Q: The target is Excisionase from Pseudomonadota: MAARFVRIAKFCEDTGYTVSAVETKIARGVWIEGREWILAPDNNRFIDMEGFNRWVAKQHPEVLGPVATA

The starting minibinder is: SNEEEEKEQKRFYFEIRKADYIKAFSKLPKKKREEFEKFLKTVTEEELNEINREINSHGKVSPEEEEKIFSKTMKRILKKRKKQ

The two are predicted to dock like this:
Amino acid sequence: MAARFVRIAKFCEDTGYTVSAVETKIARGVWIEGREWILAPDNNRFIDMEGFNRWVAKQHPEVLGPVATA
Amino acid sequence: SNEEEEKEQKRFYFEIRKADYIKAFSKLPKKKREEFEKFLKTVTEEELNEINREINSHGKVSPEEEEKIFSKTMKRILKKRKKQ
């Protein structure tokens, strides 16, 4: 079971993203606070994995694989 | 199975990482951009993981520094491929 909110370092370990790529997406507003990432009370940034997955789906709907149907 | 789902998830992340690199490199001069895109079309998951580990070992780097590390590691990987 994967955590919904992960530190940037853990996110990079799990997904293979570089820290620089994540920082750039946050800095450029590609990922939006409250959507793909949050600021914890201790000033640590966390990635919302559900938000990240929704962002991926919008960017590349064709790479989500087969449509889940009955 | 859970193992099959994990493999598919990792492949999905691998494809997304490639797409993100293509977007990040879109601002580069055409020669560099095309060089990186050609490599990315043939890169394996393990090769891309090697590049990402190299970049991450430098900690937080600028996009320009990341590009340089990517290029250097890519050339190393390409040289390895020719020795195979």
């Amino acid at each position: 079971m994967a955590a919904r909110f992960v530190r940037i370092a853990k996110f990079c370990e799990d997904t293979g993203y570089t820290v620089s790529a994540v920082e750039t997406k946050i800095a450029r507003g590609v990922w939006i606070e409250g959507r793909e990432w949050i600021l914890a009370p201790d000033n640590n940034r966390f990635i919302d994995m559900e938000g990240f997955n929704r962002w991926v789906a919008k960017q590349h709907p064709e790479v989500l694989g087969p449509v889940a149907t009955a | 199975s859970n193992e099959e789902e994990e493999k598919e998830q990792k492949r999905f992340y691998f494809e997304i990482r490639k797409a993100d690199y293509i977007k990040a490199f879109s601002k580069l001069p055409k020669k560099k951009r095309e060089e990186f895109e050609k490599f990315l079309k043939t890169v394996t998951e393990e090769e891309l993981n090697e590049i990402n580990r190299e970049i991450n070992s430098h900690g937080k780097v600028s996009p320009e520094e990341e590009e340089k590390i990517f290029s250097k590691t890519m050339k190393r990987i390409l040289k390895k491929r020719k020795k195979q």

A: Nothing here is measured in a lab: the structures are computed, and each effect is judged from a prediction of the interface.

Q: Round one is I16Y+K27E+N52Q+K60W. On the target, Ile16 rests against Tyr17 and Val56, Asn52 hydrogen-bonds to the Gly16 backbone, and Lys60 lies against Glu23, near Arg45. Lys27 has no lasting partner. What happens?

A: Predicted affinity falls sharply, and the complex cannot be placed reliably. Tyrosine may crowd the space isoleucine fills, but no substitution is isolated. The start remains the working design.

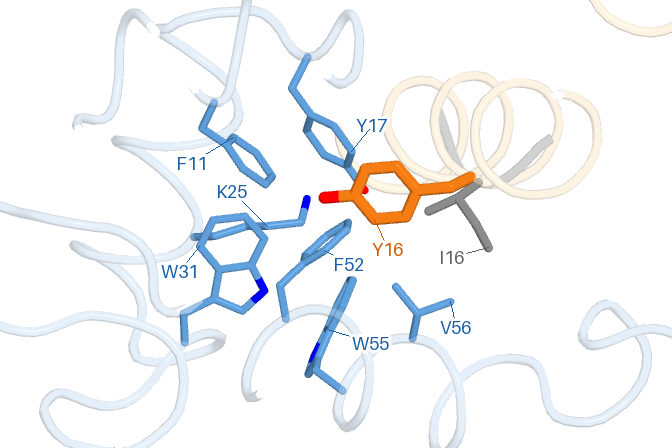
I16Y on the earlier pose near target Tyr17, Phe52 and Val56, with the old side chain gray, the new one orange and target residues blue. Each close-up shows one of several predicted models, with close polar atoms joined by dashes; the description keeps to bonds found in a majority of the models.

Q: What about K27R alone, at that unengaged binder loop position?

A: Predicted affinity is essentially unchanged, so Lys27 stays. The arginine sits near the like-charged target Arg28, which presumably offers it nothing. The binder's Arg17 loses its hydrogen bond to target Gly16, and its Lys60 leaves target Glu23.

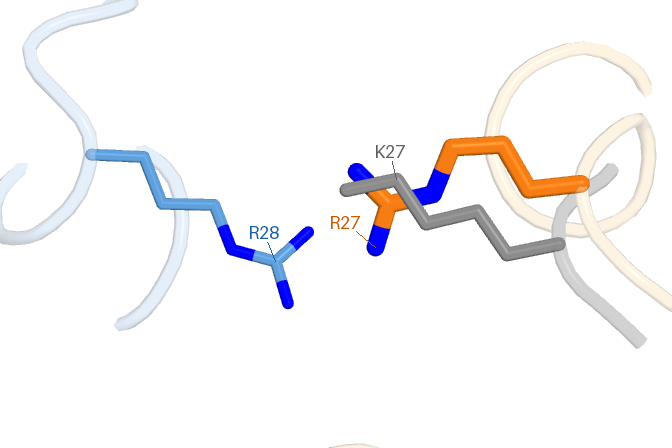
K27R beside target Arg28.

Q: In the binder's third helix, Asn56 hydrogen-bonds to the backbone of target Val19. How does N56D fare?

A: It is expected to enhance affinity greatly, and it enters the working design. Asp56 keeps that bond and also nestles against target Thr18. Binder Phe14 now meets target Thr15 and Gly16, and the binder's Gly59 backbone bonds to target Ser20. Val19 begins a target helix, where exposed backbone NH groups probably favor a negatively charged partner.

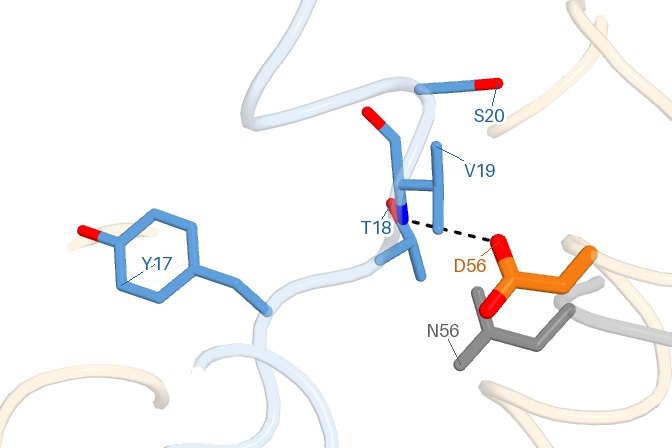
N56D with target Thr18, Val19 and Ser20.

Q: Lys10, in the binder's first helix, only grazes target Glu13 and Asp14. What does K10S do?

A: The variant is expected to be a much weaker binder, with no dependable placement, so Lys10 stays. Such light contact hardly explains this, though lost attraction to the two acids may contribute.

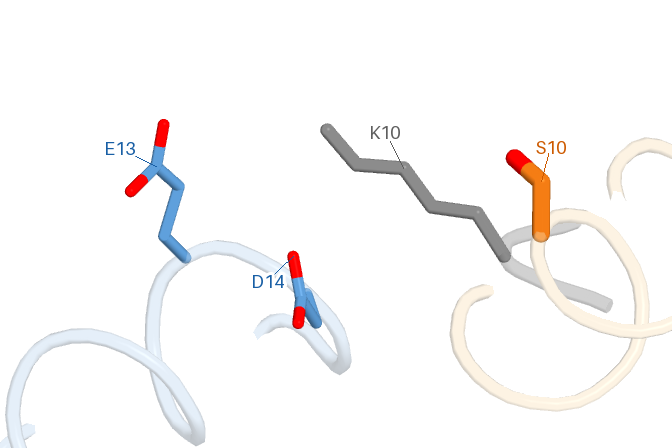
K10S on the earlier pose, near target Glu13 and Asp14.

Q: Next is Q9R+A19L+Y21L+K60Y. Gln9 has no regular partner, while Ala19 touches target His60, Tyr21 skims target Thr18, and Lys60 lies against target Glu23.

A: Predicted affinity rises, and all four join the working design. On the target, Arg9 reaches Ala2, Leu19 rests on His60, and Tyr60 lies along Ser20 and Glu23 while hydrogen-bonding to Thr24. Leu21 has no persistent contact, and binder Asp20 loses a hydrogen bond to target His60. Tyrosine's broad ring and hydroxyl plausibly suit that polar helix face, but the credit cannot be divided.

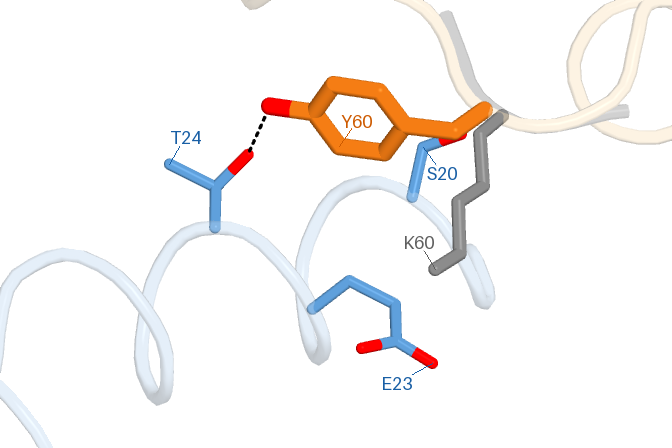
K60Y against target Ser20, Glu23 and Thr24.

Q: And K10Y+R17K+Y60Q+P63Q? Besides replacing that tyrosine, it alters Lys10, now against target Asp14; Arg17, which covers target Gly16 and Tyr17 and bonds to the Gly16 backbone; and Pro63, against target Thr24 and Arg28.

A: The set is predicted to diminish binding severely and is dropped. No trustworthy arrangement emerges, perhaps because both the first helix and the region around binder position 60 are disturbed.

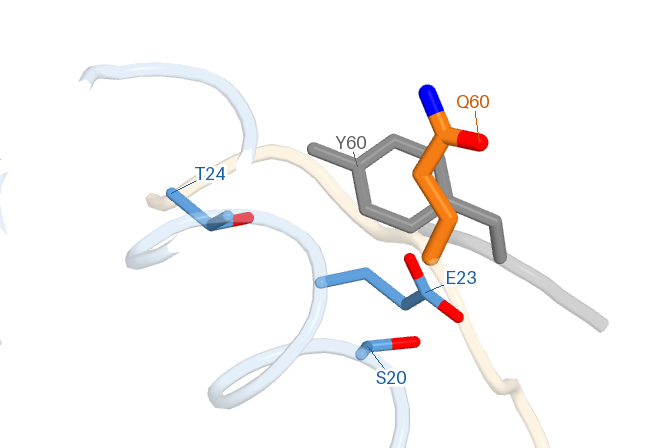
Y60Q on the earlier pose, facing target Ser20, Glu23 and Thr24.

Q: R9V+K10R+Y13S+Y60H changes the binder residues on target Ala2, Asp14 and Thr24. It also replaces Tyr13, which sits among target Thr15, Met49, Phe52 and Asn53 and hydrogen-bonds to Asn53. The result?

A: Predicted affinity decreases steeply, the binding mode is uncertain, and the working design stands. Serine would leave the tyrosine's partly hydrophobic site unfilled, though the other substitutions may matter too.

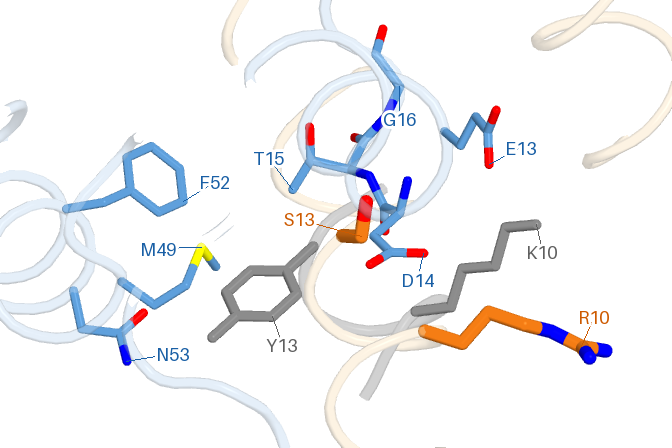
Y13S and K10R on the earlier pose, with target Asp14, Thr15, Met49, Phe52 and Asn53.

Q: How about I16L+L19R+Y60M+V61E? On the target, Ile16 now touches Val56 and Val63, Leu19 touches His60, Tyr60 bonds to Thr24, and the Val61 backbone bonds to Ser20.

A: These are expected to reduce affinity greatly and are not kept. The model finds no settled complex. Methionine lacks tyrosine's hydroxyl, and glutamate might be repelled by target Glu23, but neither is tested alone.

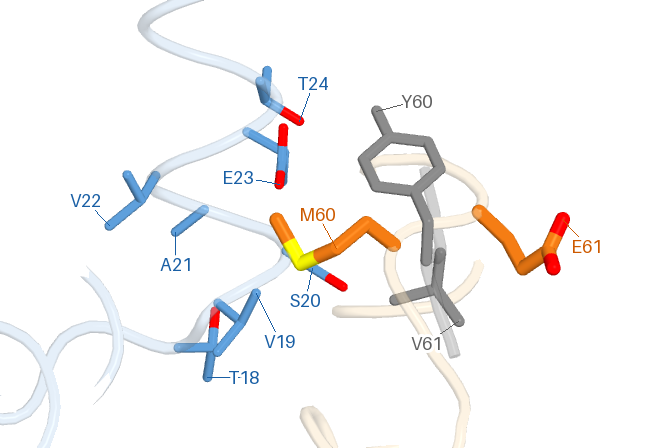
Y60M and V61E on the earlier pose, along target Ser20, Glu23 and Thr24.

Q: What of Y13G alone, removing the binder ring that lies against target Met49 and Phe52?

A: Predicted affinity falls a long way, with no reliable docking, so Tyr13 stays. Glycine supplies neither the packing nor the hydrogen bond to target Asn53, and it may also loosen the binder's helix.

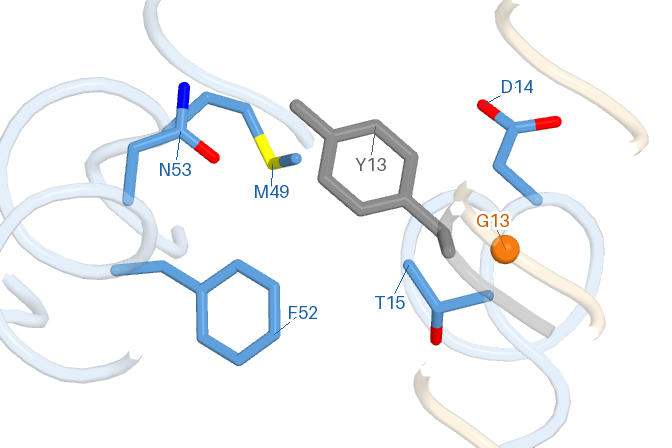
Y13G on the earlier pose, with target Thr15, Met49, Phe52 and Asn53.

Q: Then comes R9N+R17L+K23D+D56L. Arg9 touches target Ala2. Arg17, Lys23 and Asp56 bond to the target backbone at Gly16, Gln59 and Val19, respectively.

A: A far weaker binder is expected, with its position unresolved, and the set is discarded. Leucine side chains cannot hydrogen-bond, and aspartate reverses lysine's charge, so several polar anchors probably go together.

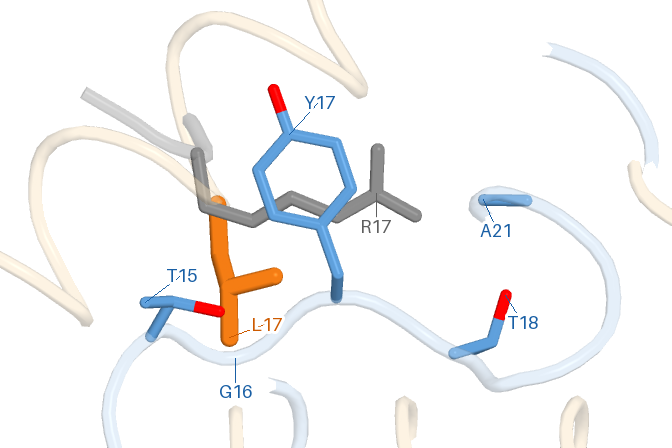
R17L on the earlier pose, beside target Gly16 and Tyr17.

Q: What follows from N2K+L19K+D20A+L48V? Asn2 and Leu48 merely brush target Met1 and Gly16, and Leu19 rests on target His60. Asp20 hydrogen-bonds to target Tyr17 and forms a salt bridge with target Lys25.

A: Predicted affinity decreases heavily, so none is adopted. The modelled complex is too uncertain to read. Alanine can make neither of Asp20's polar interactions, a plausible but unisolated cause.

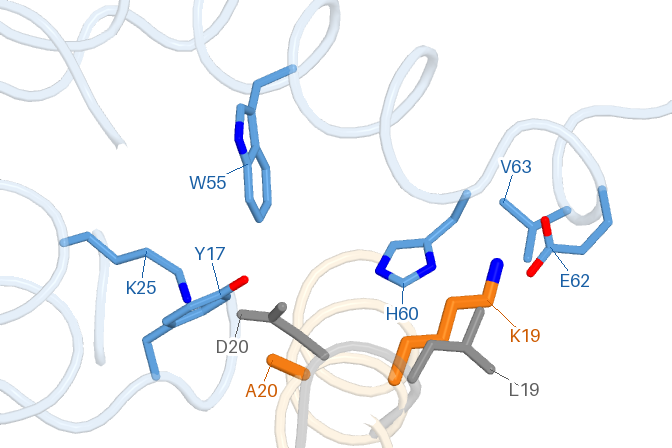
D20A and L19K on the earlier pose, with target Tyr17, Lys25 and His60.

Q: And Y13L+D20Q+V61S+E66H? Tyr13 bonds to target Asn53, Asp20 pairs with target Lys25, the Val61 backbone bonds to target Ser20, and Glu66 bonds to target Thr18.

A: This combination is predicted to diminish binding strongly, yields no credible placement and is set aside. Leucine keeps hydrophobic character without the ring or hydroxyl, and glutamine cannot form a salt bridge. Either might contribute.

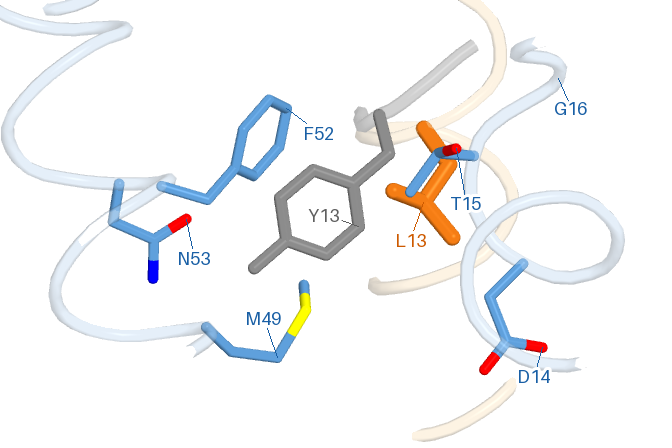
Y13L on the earlier pose, among target Thr15, Met49, Phe52 and Asn53.

Q: Y13F+I55V+Y60M+V61A alters both tyrosines that bond to target Asn53 and Thr24, along with Ile55, against target Thr18, and Val61, at target Ser20. How does it do?

A: Predicted affinity falls drastically, no clear binding mode remains, and the working design is unchanged. Both hydroxyls vanish and two aliphatic side chains shrink, so this does not show whether phenylalanine alone would serve.

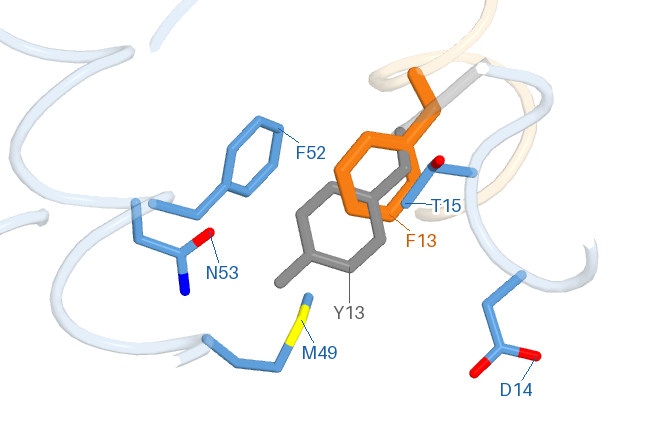
Y13F with target Met49, Phe52 and Asn53.

Q: What about F14W+R17A+L19I+N52A? Phe14 lies on target Thr15 and Gly16, Arg17 and Asn52 both bond to that glycine's backbone, and Leu19 touches target His60.

A: The set is expected to reduce affinity sharply and is left behind. The docking is unreliable, possibly because the alanines remove those backbone bonds while tryptophan crowds the same target loop.

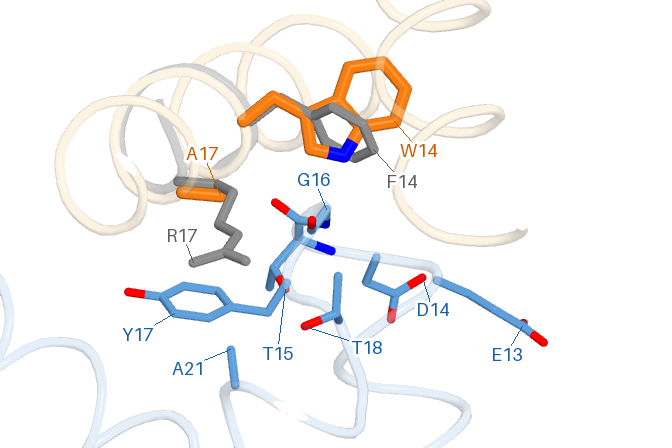
R17A and F14W around target Thr15, Gly16 and Tyr17.

Q: And R17I by itself, where the binder's arginine spans target Gly16 and Tyr17?

A: Predicted affinity decreases markedly, without a dependable complex, so Arg17 stays. Short, branched isoleucine likely cannot match arginine's reach and hydrogen bonding. Lysine, leucine and alanine also fare poorly here, although only in combinations.

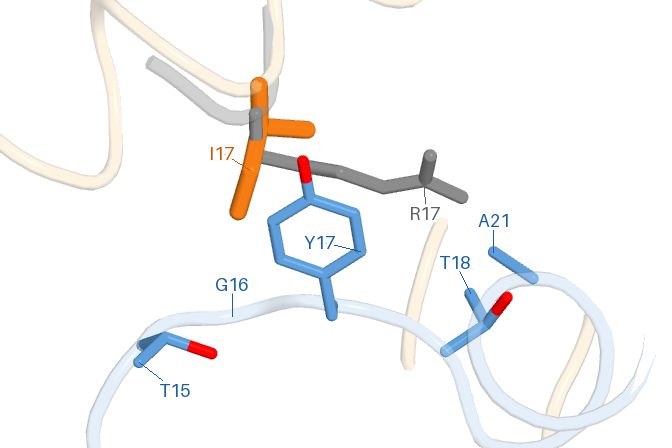
R17I beside target Gly16 and Tyr17.

Q: Binder Lys23 hydrogen-bonds to both the backbone and side chain of target Gln59 and lies against target His60. What does K23Y do?

A: It is expected to be a much weaker binder, with no well-defined placement, and Lys23 is retained. A rigid ring probably cannot reproduce the bonds made by lysine's flexible, charged tip.

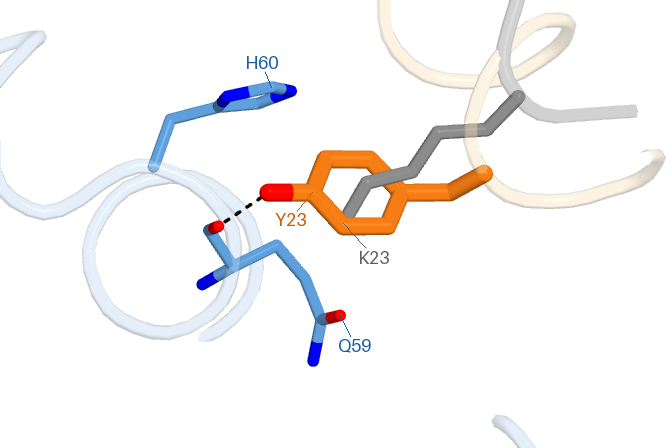
K23Y on the earlier pose, near target Gln59 and His60.

Q: Which design is best overall?

A: The one from round five, carrying Q9R+A19L+Y21L+N56D+K60Y. Its interface is modelled with confidence, and its predicted affinity is far above the start's: SNEEEEKERKRFYFEIRKLDLIKAFSKLPKKKREEFEKFLKTVTEEELNEINREIDSHGYVSPEEEEKIFSKTMKRILKKRKKQ

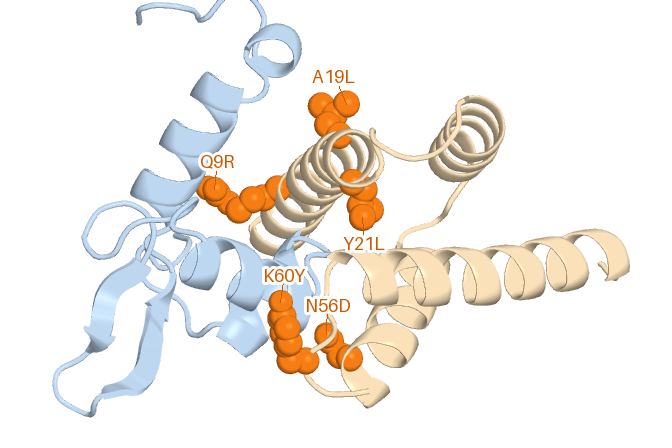
The final complex, with the target pale blue, the binder pale orange and side chains differing from the start as orange spheres.

Q: What does this target want from a binder?

A: The predictions favor aspartate at binder position 56, facing the target helix that begins at Val19. Single substitutions also support keeping Tyr13 against target Met49, Phe52 and Asn53, Arg17 on target Gly16 and Tyr17, Lys23 at target Gln59, and Lys10 near target Asp14.

With evidence only from combinations, they favor Tyr60 along target Ser20 to Thr24, acidic Asp20 by target Tyr17 and Lys25, and aliphatic Ile16 and Leu19 against target Val56 and His60, respectively. They argue against stripping the ring from binder position 13, trading backbone-bonding side chains for hydrophobic ones, or treating a lightly touching charged residue as dispensable.